Side-chain replacements in a nanobody designed against a bacterial protein

The starting design is a 123-residue nanobody modelled against a bacterial phosphoribosyltransferase domain-containing protein, which it meets mainly through its CDR2 and CDR3 loops. Nothing here is measured: all structures and binding effects are computational predictions.

Target sequence: MGREPELPARFADRWEAGRLLAERVARLDLRAPVVLGLPRGGIPIARAIADRLAVPAEAFVARKIGVPGFPEFGIAAIAEGLDEVVLSPQAGALGFDAGQLAPLAVAERQELERRVAVYRGDRALPDMRGREVVIADDGLATGVTARAALRAVRRRAPSRLVFAAPACAPDSVADLIAGGVADDVVYLLAPDGFEAVGEWYDDFRQLSDADVVRLLSG

Starting nanobody: EVQVVESGGGLVQPGGSLRLSCAASGFTSEILALIFAWYRQAPGNQHERVAIIAPGGYTNYPDSVKGRFTISRDNAKNTGYLQMNSLKSEDTAVYYCARIELGLKKSRLEMYWGQGTQVTVSS

Here is the predicted structure of the unmutated complex.
């Protein structure tokens, strides 16, 4: 058994992080998996994993609903193929319920549908029934977007469902595992001092829709 | 230094009203994110949240107090309030205010508690 490669304290960019993460994903010995990236930041990660595994990468759109006035603090999310709004544990702690969150989700559903059309057009998602599936993102903060995507994909009956991200909040990793939302969680860094995904990258510039389309063509 | 201080408790007869106040000081976060919650604990019981007011003015109450309790806040004073009407003997408890802070870069809530104020509903 070989040693893990030495990890940097911060990643230069999403490509470096994705290439390192792809080696850990490869150790799961998955059979021709479906690789999905959560746009936009997760697409380079998914591309790196898909290249390593010699499979295509696809976008799977999920959208975060943040606390009003504090959009980086996610309390809920939506995902393609899932009509319900997925709540984070923090939503309950702040007293939000599904009825209060449904109107907030309307604008996010419109943007979700726009992104699906731009990234995939009229094409269907790959058939996932009985397949092993990897969902990739550039990080895992509160985890509500990952949770929504994982629940949506679970309904497509994969045989194994893996979430992969280079930098994760430790409590959010534990939450995904404890709830059985994912079968495996693969990560590189889970630092106790985790505050935001972008703090673990030197280059964390926003991707455009064109960047996403290009990377998916790959 | 961060402080949260409750006041307004006391003895009241069934059907009466009380208004609790929660004065918070020492916070440096954005005023627009003023989040207050009220919890209560009767002897031998666990804490129960009875009201919360979140950003955007969203409120929530359990069925046991819905329609009788109203949470509000005064952003300029960094103060939360709990109006308690139609009080019942079951409402007898120590009431605790929590001031909740969202970390803009953190994935966790930070909760700051007062020491509690006694509410006794008795004839």
């Amino acid at each position: 058994m070989g040693r893990e490669p030495e990890l940097p304290a911060r990643f230069a960019d999403r490509w470096e992080a994705g290439r390192l993460l792809a080696e850990r994903v490869a150790r799961l010995d998955l059979r021709a998996p479906v690789v999905l990236g959560l746009p936009r930041g997760g697409i380079p990660i998914a591309r790196a994993i898909a290249d390593r595994l010699a499979v295509p990468a696809e976008a799977f759109v999920a959208r975060k609903i943040g606390v009003p006035g504090f959009p980086e603090f996610g309390i809920a999310a939506i995902a393609e193929g899932l009509d319900e709004v997925v709540l984070s544990p923090q939503a309950g702690a702040l007293g939000f319920d599904a009825g209060q969150l449904a109107p907030l989700a309307v604008a996010e559903r419109q943007e979700l549908e726009r992104r699906v059309a731009v990234y995939r057009g009229d094409r269907a998602l790959p058939d996932m029934r009985g397949r092993e599936v990897v969902i990739a993102d550039d990080g895992l903060a509160t985890g509500v977007t990952a949770r929504a995507a994982l629940r949506a994909v679970r309904r497509r009956a994969p045989s194994r469902l893996v979430f992969a991200a280079p930098a994760c909040a430790p409590d959010s990793v534990a939450d995904l595992i404890a709830g059985g939302v994912a079968d495996d969680v693969v990560y590189l860094l889970a630092p106790d001092g985790f505050e935001a995904v972008g703090e673990w990258y030197d280059d964390f510039r926003q991707l455009s829709d064109a960047d996403v389309v290009r990377l998916l063509s790959g | 230094e961060v402080q949260v201080v409750e006041s307004g408790g006391g003895l009241v007869q069934p059907g009466g009203s009380l208004r609790l106040s929660c004065a918070a000081s020492g916070f440096t976060s954005e005023i627009l994110a003023l989040i207050f919650a009220w919890y209560r604990q009767a002897p031998g019981n666990q804490h129960e949240r009875v009201a919360i007011i979140a950003p955007g003015g969203y409120t929530n109450y359990p069925d046991s107090v819905k329609g009788r309790f109203t949470i509000s806040r005064d952003n300029a004073k960094n103060t939360g309030y709990l109006q308690m009407n139609s009080l019942k003997s079951e409402d007898t408890a120590v009431y605790y205010c929590a001031r909740i802070e969202l970390g803009l870069k953190k994935s966790r809530l930070e909760m700051y508690w007062g020491q509690g104020t006694q509410v006794t509903v008795s004839s």

Numbering is sequential along each chain and follows no antibody scheme. The binder's Ile35, Ile52, Leu102 and Leu109 gather around target Leu94, with Leu102 also reaching target Val67, Phe70 and Phe73. Binder Tyr58 lies against target Pro68, Phe96, Gln100 and Leu104, while CDR3 forms backbone hydrogen bonds with target Gln90, Glu195 and Ala196.

Step 1. Binder Ile52, in CDR2, rests against target Leu94. What does I52T do?

Result: Predicted affinity is about the same, and the starting design remains the running best. Threonine still meets Leu94, probably because it keeps isoleucine's branched shape and a methyl group.

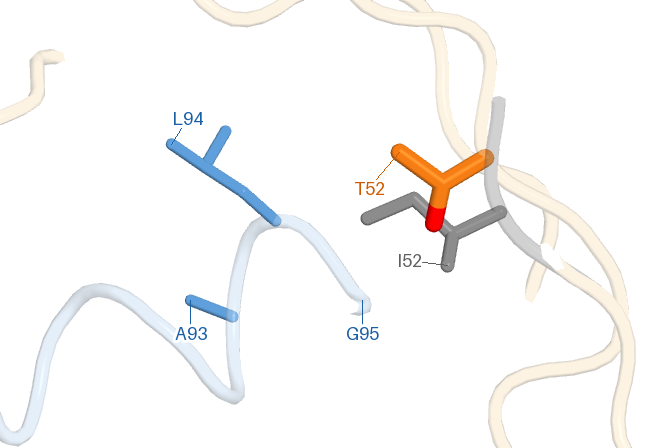
I52T beside target Ala93, Leu94 and Gly95, with the old side chain gray, the new one orange and target residues blue. The close-ups each come from a single predicted structure, whose polar contacts are dashed; the discussion ignores those that don't recur across predictions.

Step 2. Binder Asn60, in CDR2, lies against target Gly95 and hydrogen-bonds to its backbone. How does N60K fare?

Result: Computed binding goes down sharply, so Asn60 stays. The variant cannot be placed reliably on the target. A long, charged lysine may fit poorly so near the target's backbone.

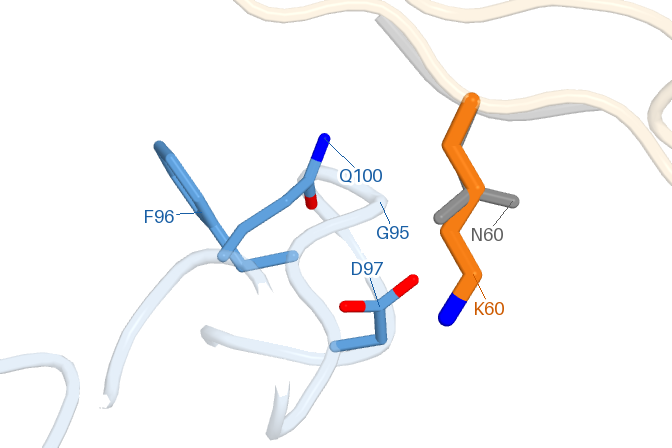
N60K laid onto the earlier pose, near target Gly95, Phe96, Asp97 and Gln100.

Step 3. Binder Pro55, in CDR2, touches target Val67. What follows from P55S?

Result: The replacement is predicted to impair binding and is dropped. No dependable pose emerges, but serine plausibly gives up both a nonpolar contact and the stiffness that proline lends a loop.

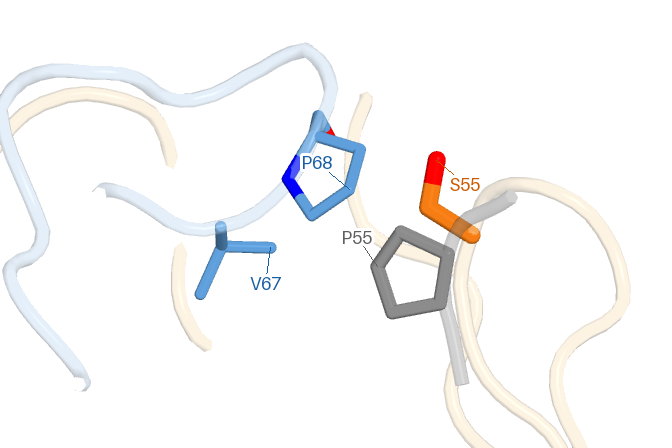
P55S laid onto the earlier pose, near target Val67 and Pro68.

Step 4. The binder's own Leu104, in CDR3, leans on target Phe70. What is the effect of L104V?

Result: Computed binding holds level, and leucine is retained. The shorter valine makes no lasting contact, which suggests that this particular contact with Phe70 contributes little.

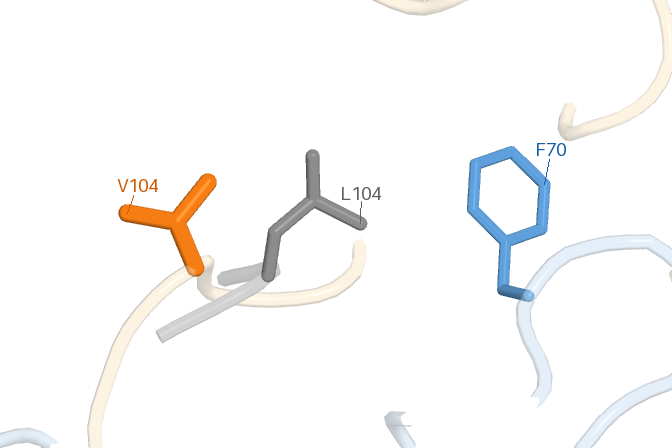
L104V beside target Phe70.

Step 5. Binder Leu109, in CDR3, sits against target Phe73 and Leu94. What happens with L109D?

Result: Predicted affinity falls steeply, and the replacement is discarded. The pose is uncertain, but a likely cause is the cost of pulling a carboxylate out of water to face hydrophobic side chains.

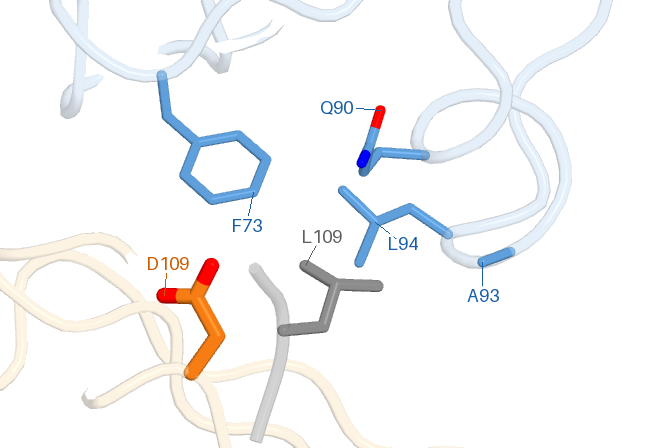
L109D laid onto the earlier pose, near target Phe73, Gln90, Ala93 and Leu94.

Step 6. Binder Ala33, in CDR1, contacts target Phe70. How does A33H compare?

Result: It outperforms the starting design in silico and becomes the running best. The contacts do not explain the gain: histidine has no consistent partner in this model, and binder Ser107 loses its contact with target Thr142.

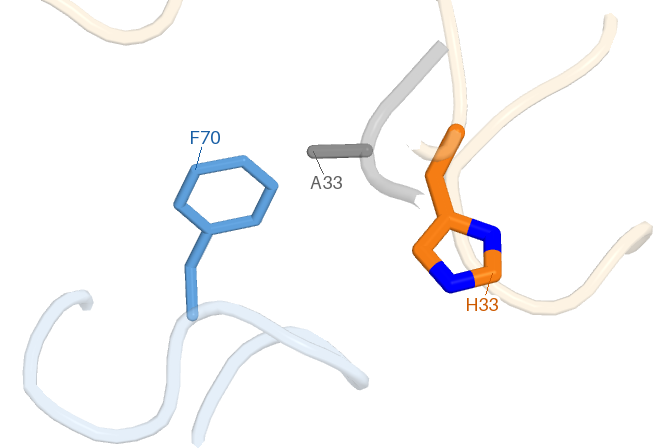
A33H beside target Phe70.

Step 7. Binder Ser107, in CDR3, hydrogen-bonds through its backbone to target Gln90. What does S107W bring?

Result: Predicted affinity hardly moves, so serine stays. Tryptophan keeps that bond, adds one to the backbone of target Glu195, and touches target Glu72, Phe73, Ala141, Thr142, Glu195 and Ala196. The pose also shifts, bringing binder His33 onto target Phe70 but parting binder Ala54 from target Phe96 and binder Tyr58 from target Gln100. The gains and losses may cancel.

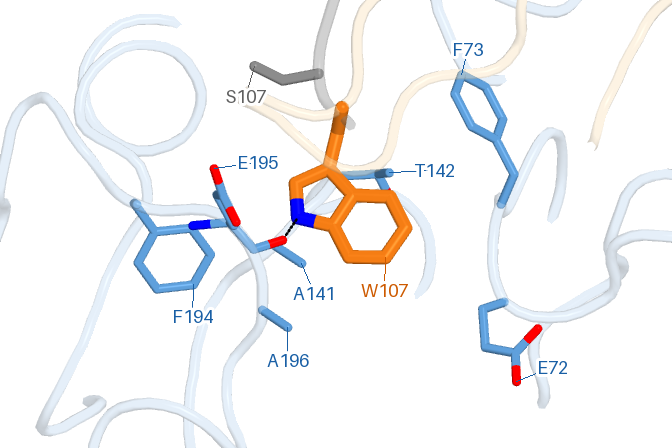
S107W among target Glu72, Phe73, Ala141, Thr142, Phe194, Glu195 and Ala196.

Step 8. Binder Ile52 lies against target Leu94 in the running best. What comes of I52N?

Result: This replacement is predicted to destabilize the complex greatly, leaves the pose unresolved and is not kept. Since threonine is tolerated here, the position seems to need some nonpolar surface or a beta-branched shape, which asparagine does not supply.

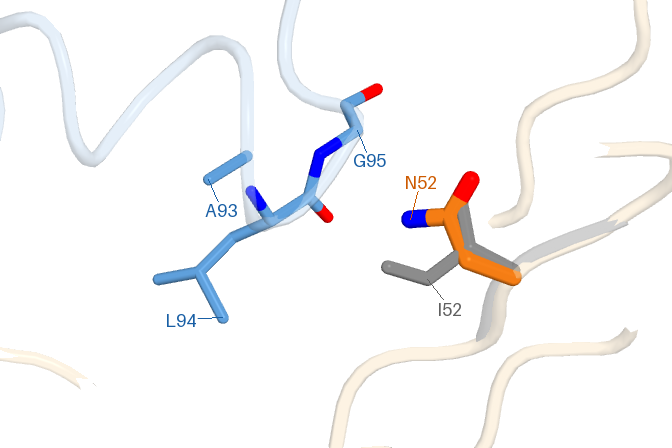
I52N laid onto the earlier pose, near target Ala93, Leu94 and Gly95.

Step 9. Binder Tyr58, in CDR2, now contacts target Pro68, Phe96 and Gln100. How does the design respond to Y58W?

Result: Computed binding goes up, and Trp58 joins His33 in the running best. Tryptophan covers target Val67, Pro68, Phe96 and Leu104, a nonpolar patch that probably suits its broader ring.

An accompanying shift in pose may also contribute. Binder Arg49 and Ile52 reach target Phe96, and binder Tyr39 hydrogen-bonds to the backbone of target Leu94. Meanwhile, binder Ile35 and Ala54 lose their contacts with Leu94 and Phe96, respectively.

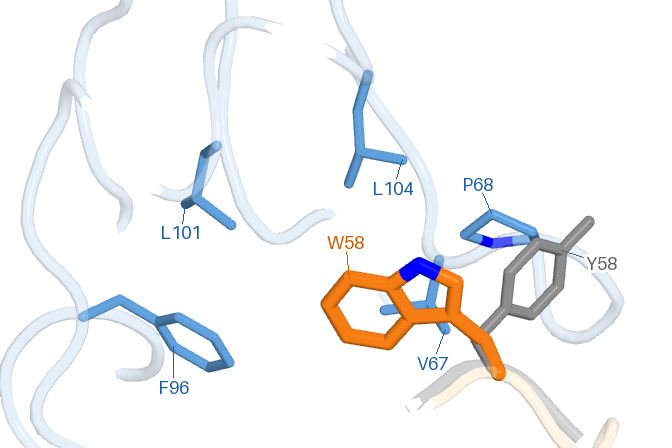
Y58W, with the old binder laid onto the new pose, near target Val67, Pro68, Phe96, Leu101 and Leu104.

Step 10. Binder Ala54, in CDR2, now only grazes target Val67. What does A54F do?

Result: The replacement is predicted to stabilize the complex and is carried forward with His33 and Trp58. The phenyl ring meets target Val67, Phe70, Phe73, Leu94 and Phe96. It appears to fill a hydrophobic hollow that alanine's methyl group leaves mostly empty, and it costs no contacts elsewhere.

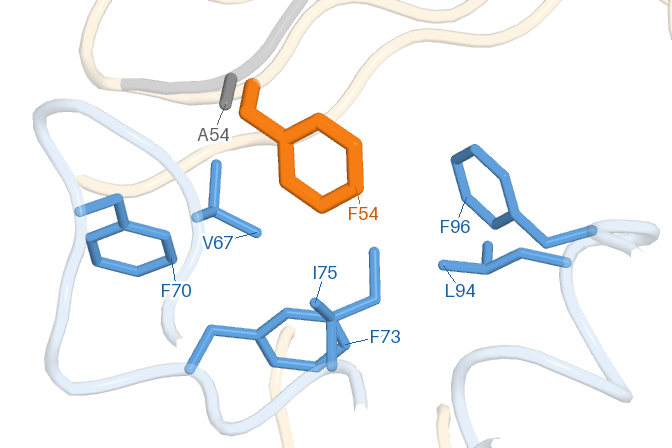
A54F among target Val67, Phe70, Phe73, Ile75, Leu94 and Phe96.

Step 11. The backbone of binder Ser107 still bonds to target Gln90. How does S107N fare?

Result: The variant ties with the running best in silico and is set aside. Asparagine makes the same bond, as is reasonable for an interaction that does not use the side chain.

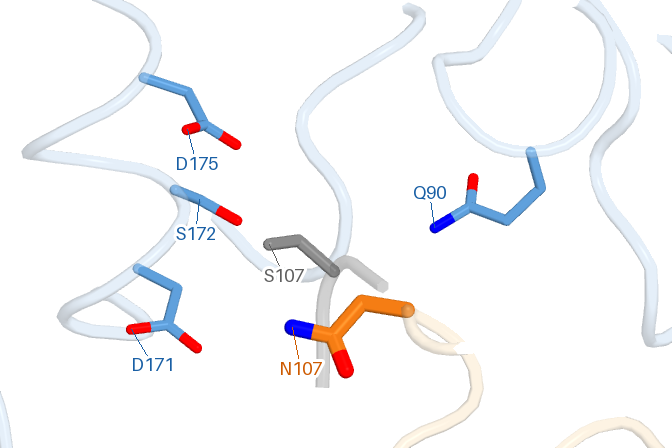
S107N near target Gln90, Asp171, Ser172 and Asp175.

Step 12. Binder Asn60 now rests on target Phe96. What follows from N60Y?

Result: Computed binding is essentially unchanged, and asparagine remains. Tyrosine keeps the Phe96 contact and adds target Gln100. Since a large ring fits, lysine's earlier penalty may reflect charge more than bulk, although that test predates the shift in pose.

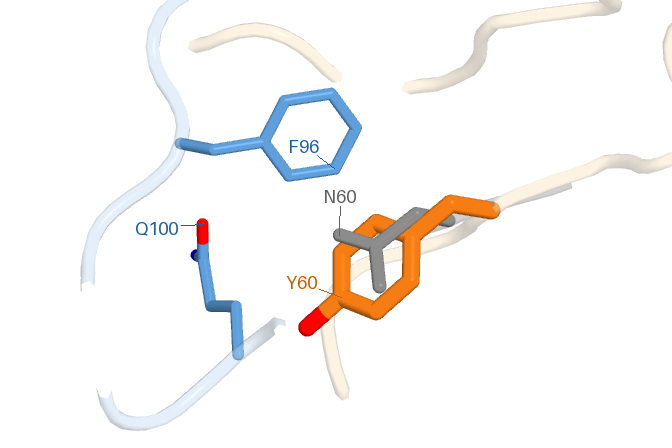
N60Y beside target Phe96 and Gln100.

Step 13. Binder Leu104 now just brushes target Glu195. What happens with L104P?

Result: Predicted affinity neither rises nor falls appreciably, and the running best stands. Proline, like valine before it, finds no regular partner, so this position appears peripheral.

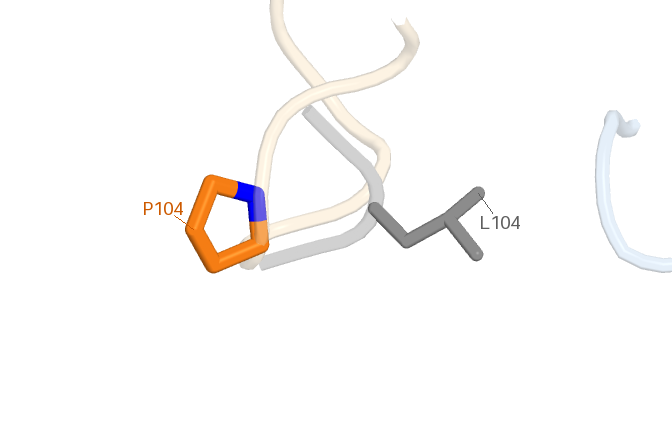
L104P, with the old binder laid onto the new pose and no target residue close enough to draw.

Step 14. Binder Lys106, in CDR3, makes glancing contact with target Gln90 and Asp171. What is the effect of K106S?

Result: The complex is predicted to be about as stable as before, so lysine stays. The backbones of binder Ser106 and Gly103 take over from Ser107 in bonding to Gln90. Binder Leu104 gains target Phe70 and Glu72, while binder Phe54 loses target Leu94. The interface seems to trade one arrangement for another of similar worth.

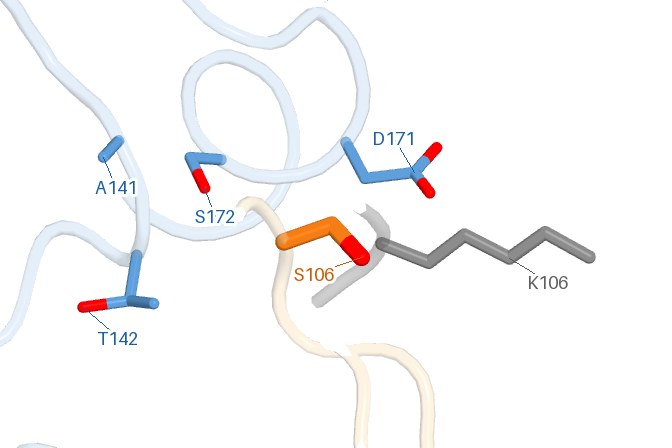
K106S near target Ala141, Thr142, Asp171 and Ser172.

Step 15. Binder Leu109 now touches target Phe73, Gln90 and Leu94. What does L109D do in this setting?

Result: The variant underperforms in silico, and leucine is kept. Aspartate holds no persistent contact, binder His33 loses the contact it now makes with target Phe70, and binder Ser107 loses its bond to Gln90. A new salt bridge from binder Lys106 to target Asp175 evidently does not compensate. The penalty is smaller than in step 5, perhaps because Phe54 and Trp58 help anchor the binder.

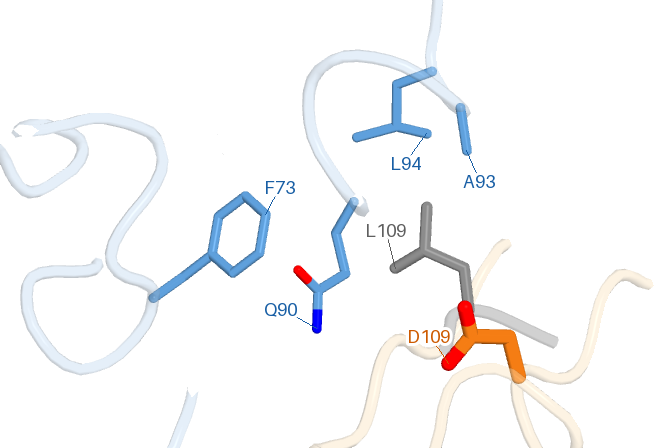
L109D near target Phe73, Gln90, Ala93 and Leu94.

Step 16. Binder Trp58 spans target Val67, Pro68, Phe96 and Leu104. How does W58I compare?

Result: Predicted affinity falls a long way, so tryptophan stays. Isoleucine reaches only Pro68. The pose shifts and, despite some new contacts, binder Arg49 and Ile52 leave target Phe96 while binder Phe54 leaves target Phe73. Being hydrophobic is apparently not enough here; the patch seems to call for a wide, flat ring.

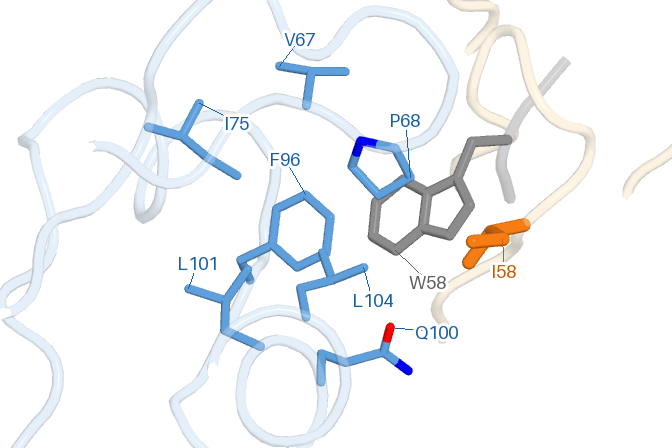
W58I near target Val67, Pro68, Ile75, Phe96, Gln100, Leu101 and Leu104.

Step 17. Binder Arg108, in CDR3, begins with a salt bridge to target Asp171 but by now only skims target Gln90. What comes of R108F?

Result: Computed binding stays about where it is, and arginine is retained. Phenylalanine meets Gln90 just as lightly, suggesting that neither charge nor an aromatic ring matters much here.

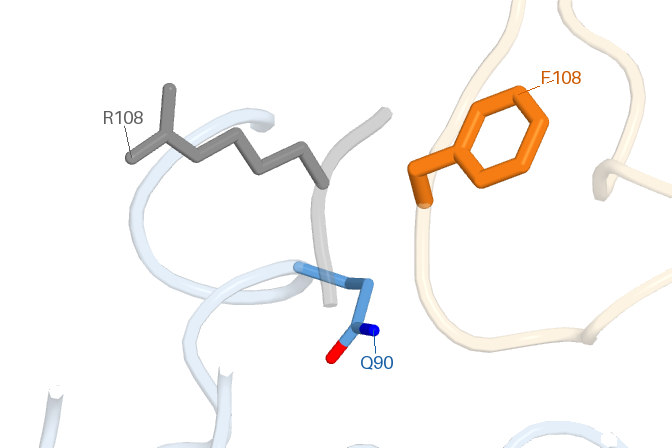
R108F beside target Gln90.

The best design overall carries A33H, Y58W and A54F, and its predicted binding is far better than that of the start. Its interface is modelled with confidence.

Final nanobody: EVQVVESGGGLVQPGGSLRLSCAASGFTSEILHLIFAWYRQAPGNQHERVAIIFPGGWTNYPDSVKGRFTISRDNAKNTGYLQMNSLKSEDTAVYYCARIELGLKKSRLEMYWGQGTQVTVSS

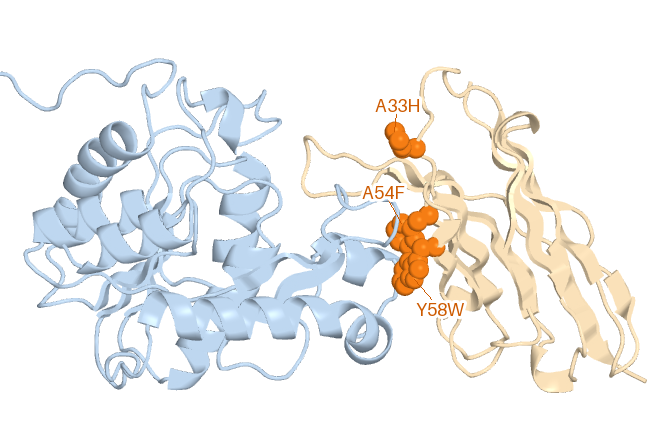
The whole final complex, with the target pale blue, the binder pale orange and side chains that differ from the start as orange spheres.

The predictions favor a binder that covers the target's hydrophobic surface at Val67, Pro68, Phe70, Phe73, Leu94 and Phe96. On the binder, that means large aromatics in CDR2, phenylalanine at 54 and tryptophan at 58, supported by leucine at 109 and a branched, at least partly nonpolar residue at 52. They also favor proline over serine at 55 and histidine over alanine at 33, although the basis of histidine's advantage is unclear. Binder Ile100 and Leu102 add nonpolar contacts, and framework Tyr39 and Arg49 bond to the backbone of target Leu94, but none of these is tested by replacement.

The replacements tried at binder positions 104, 106, 107 and 108 leave predicted binding about the same, even when they add contacts. What the predictions disfavor is charge or added polarity beside the hydrophobic surface, as with aspartate at 109, lysine at 60 or asparagine at 52, and a smaller aliphatic side chain in place of the broad ring at 58.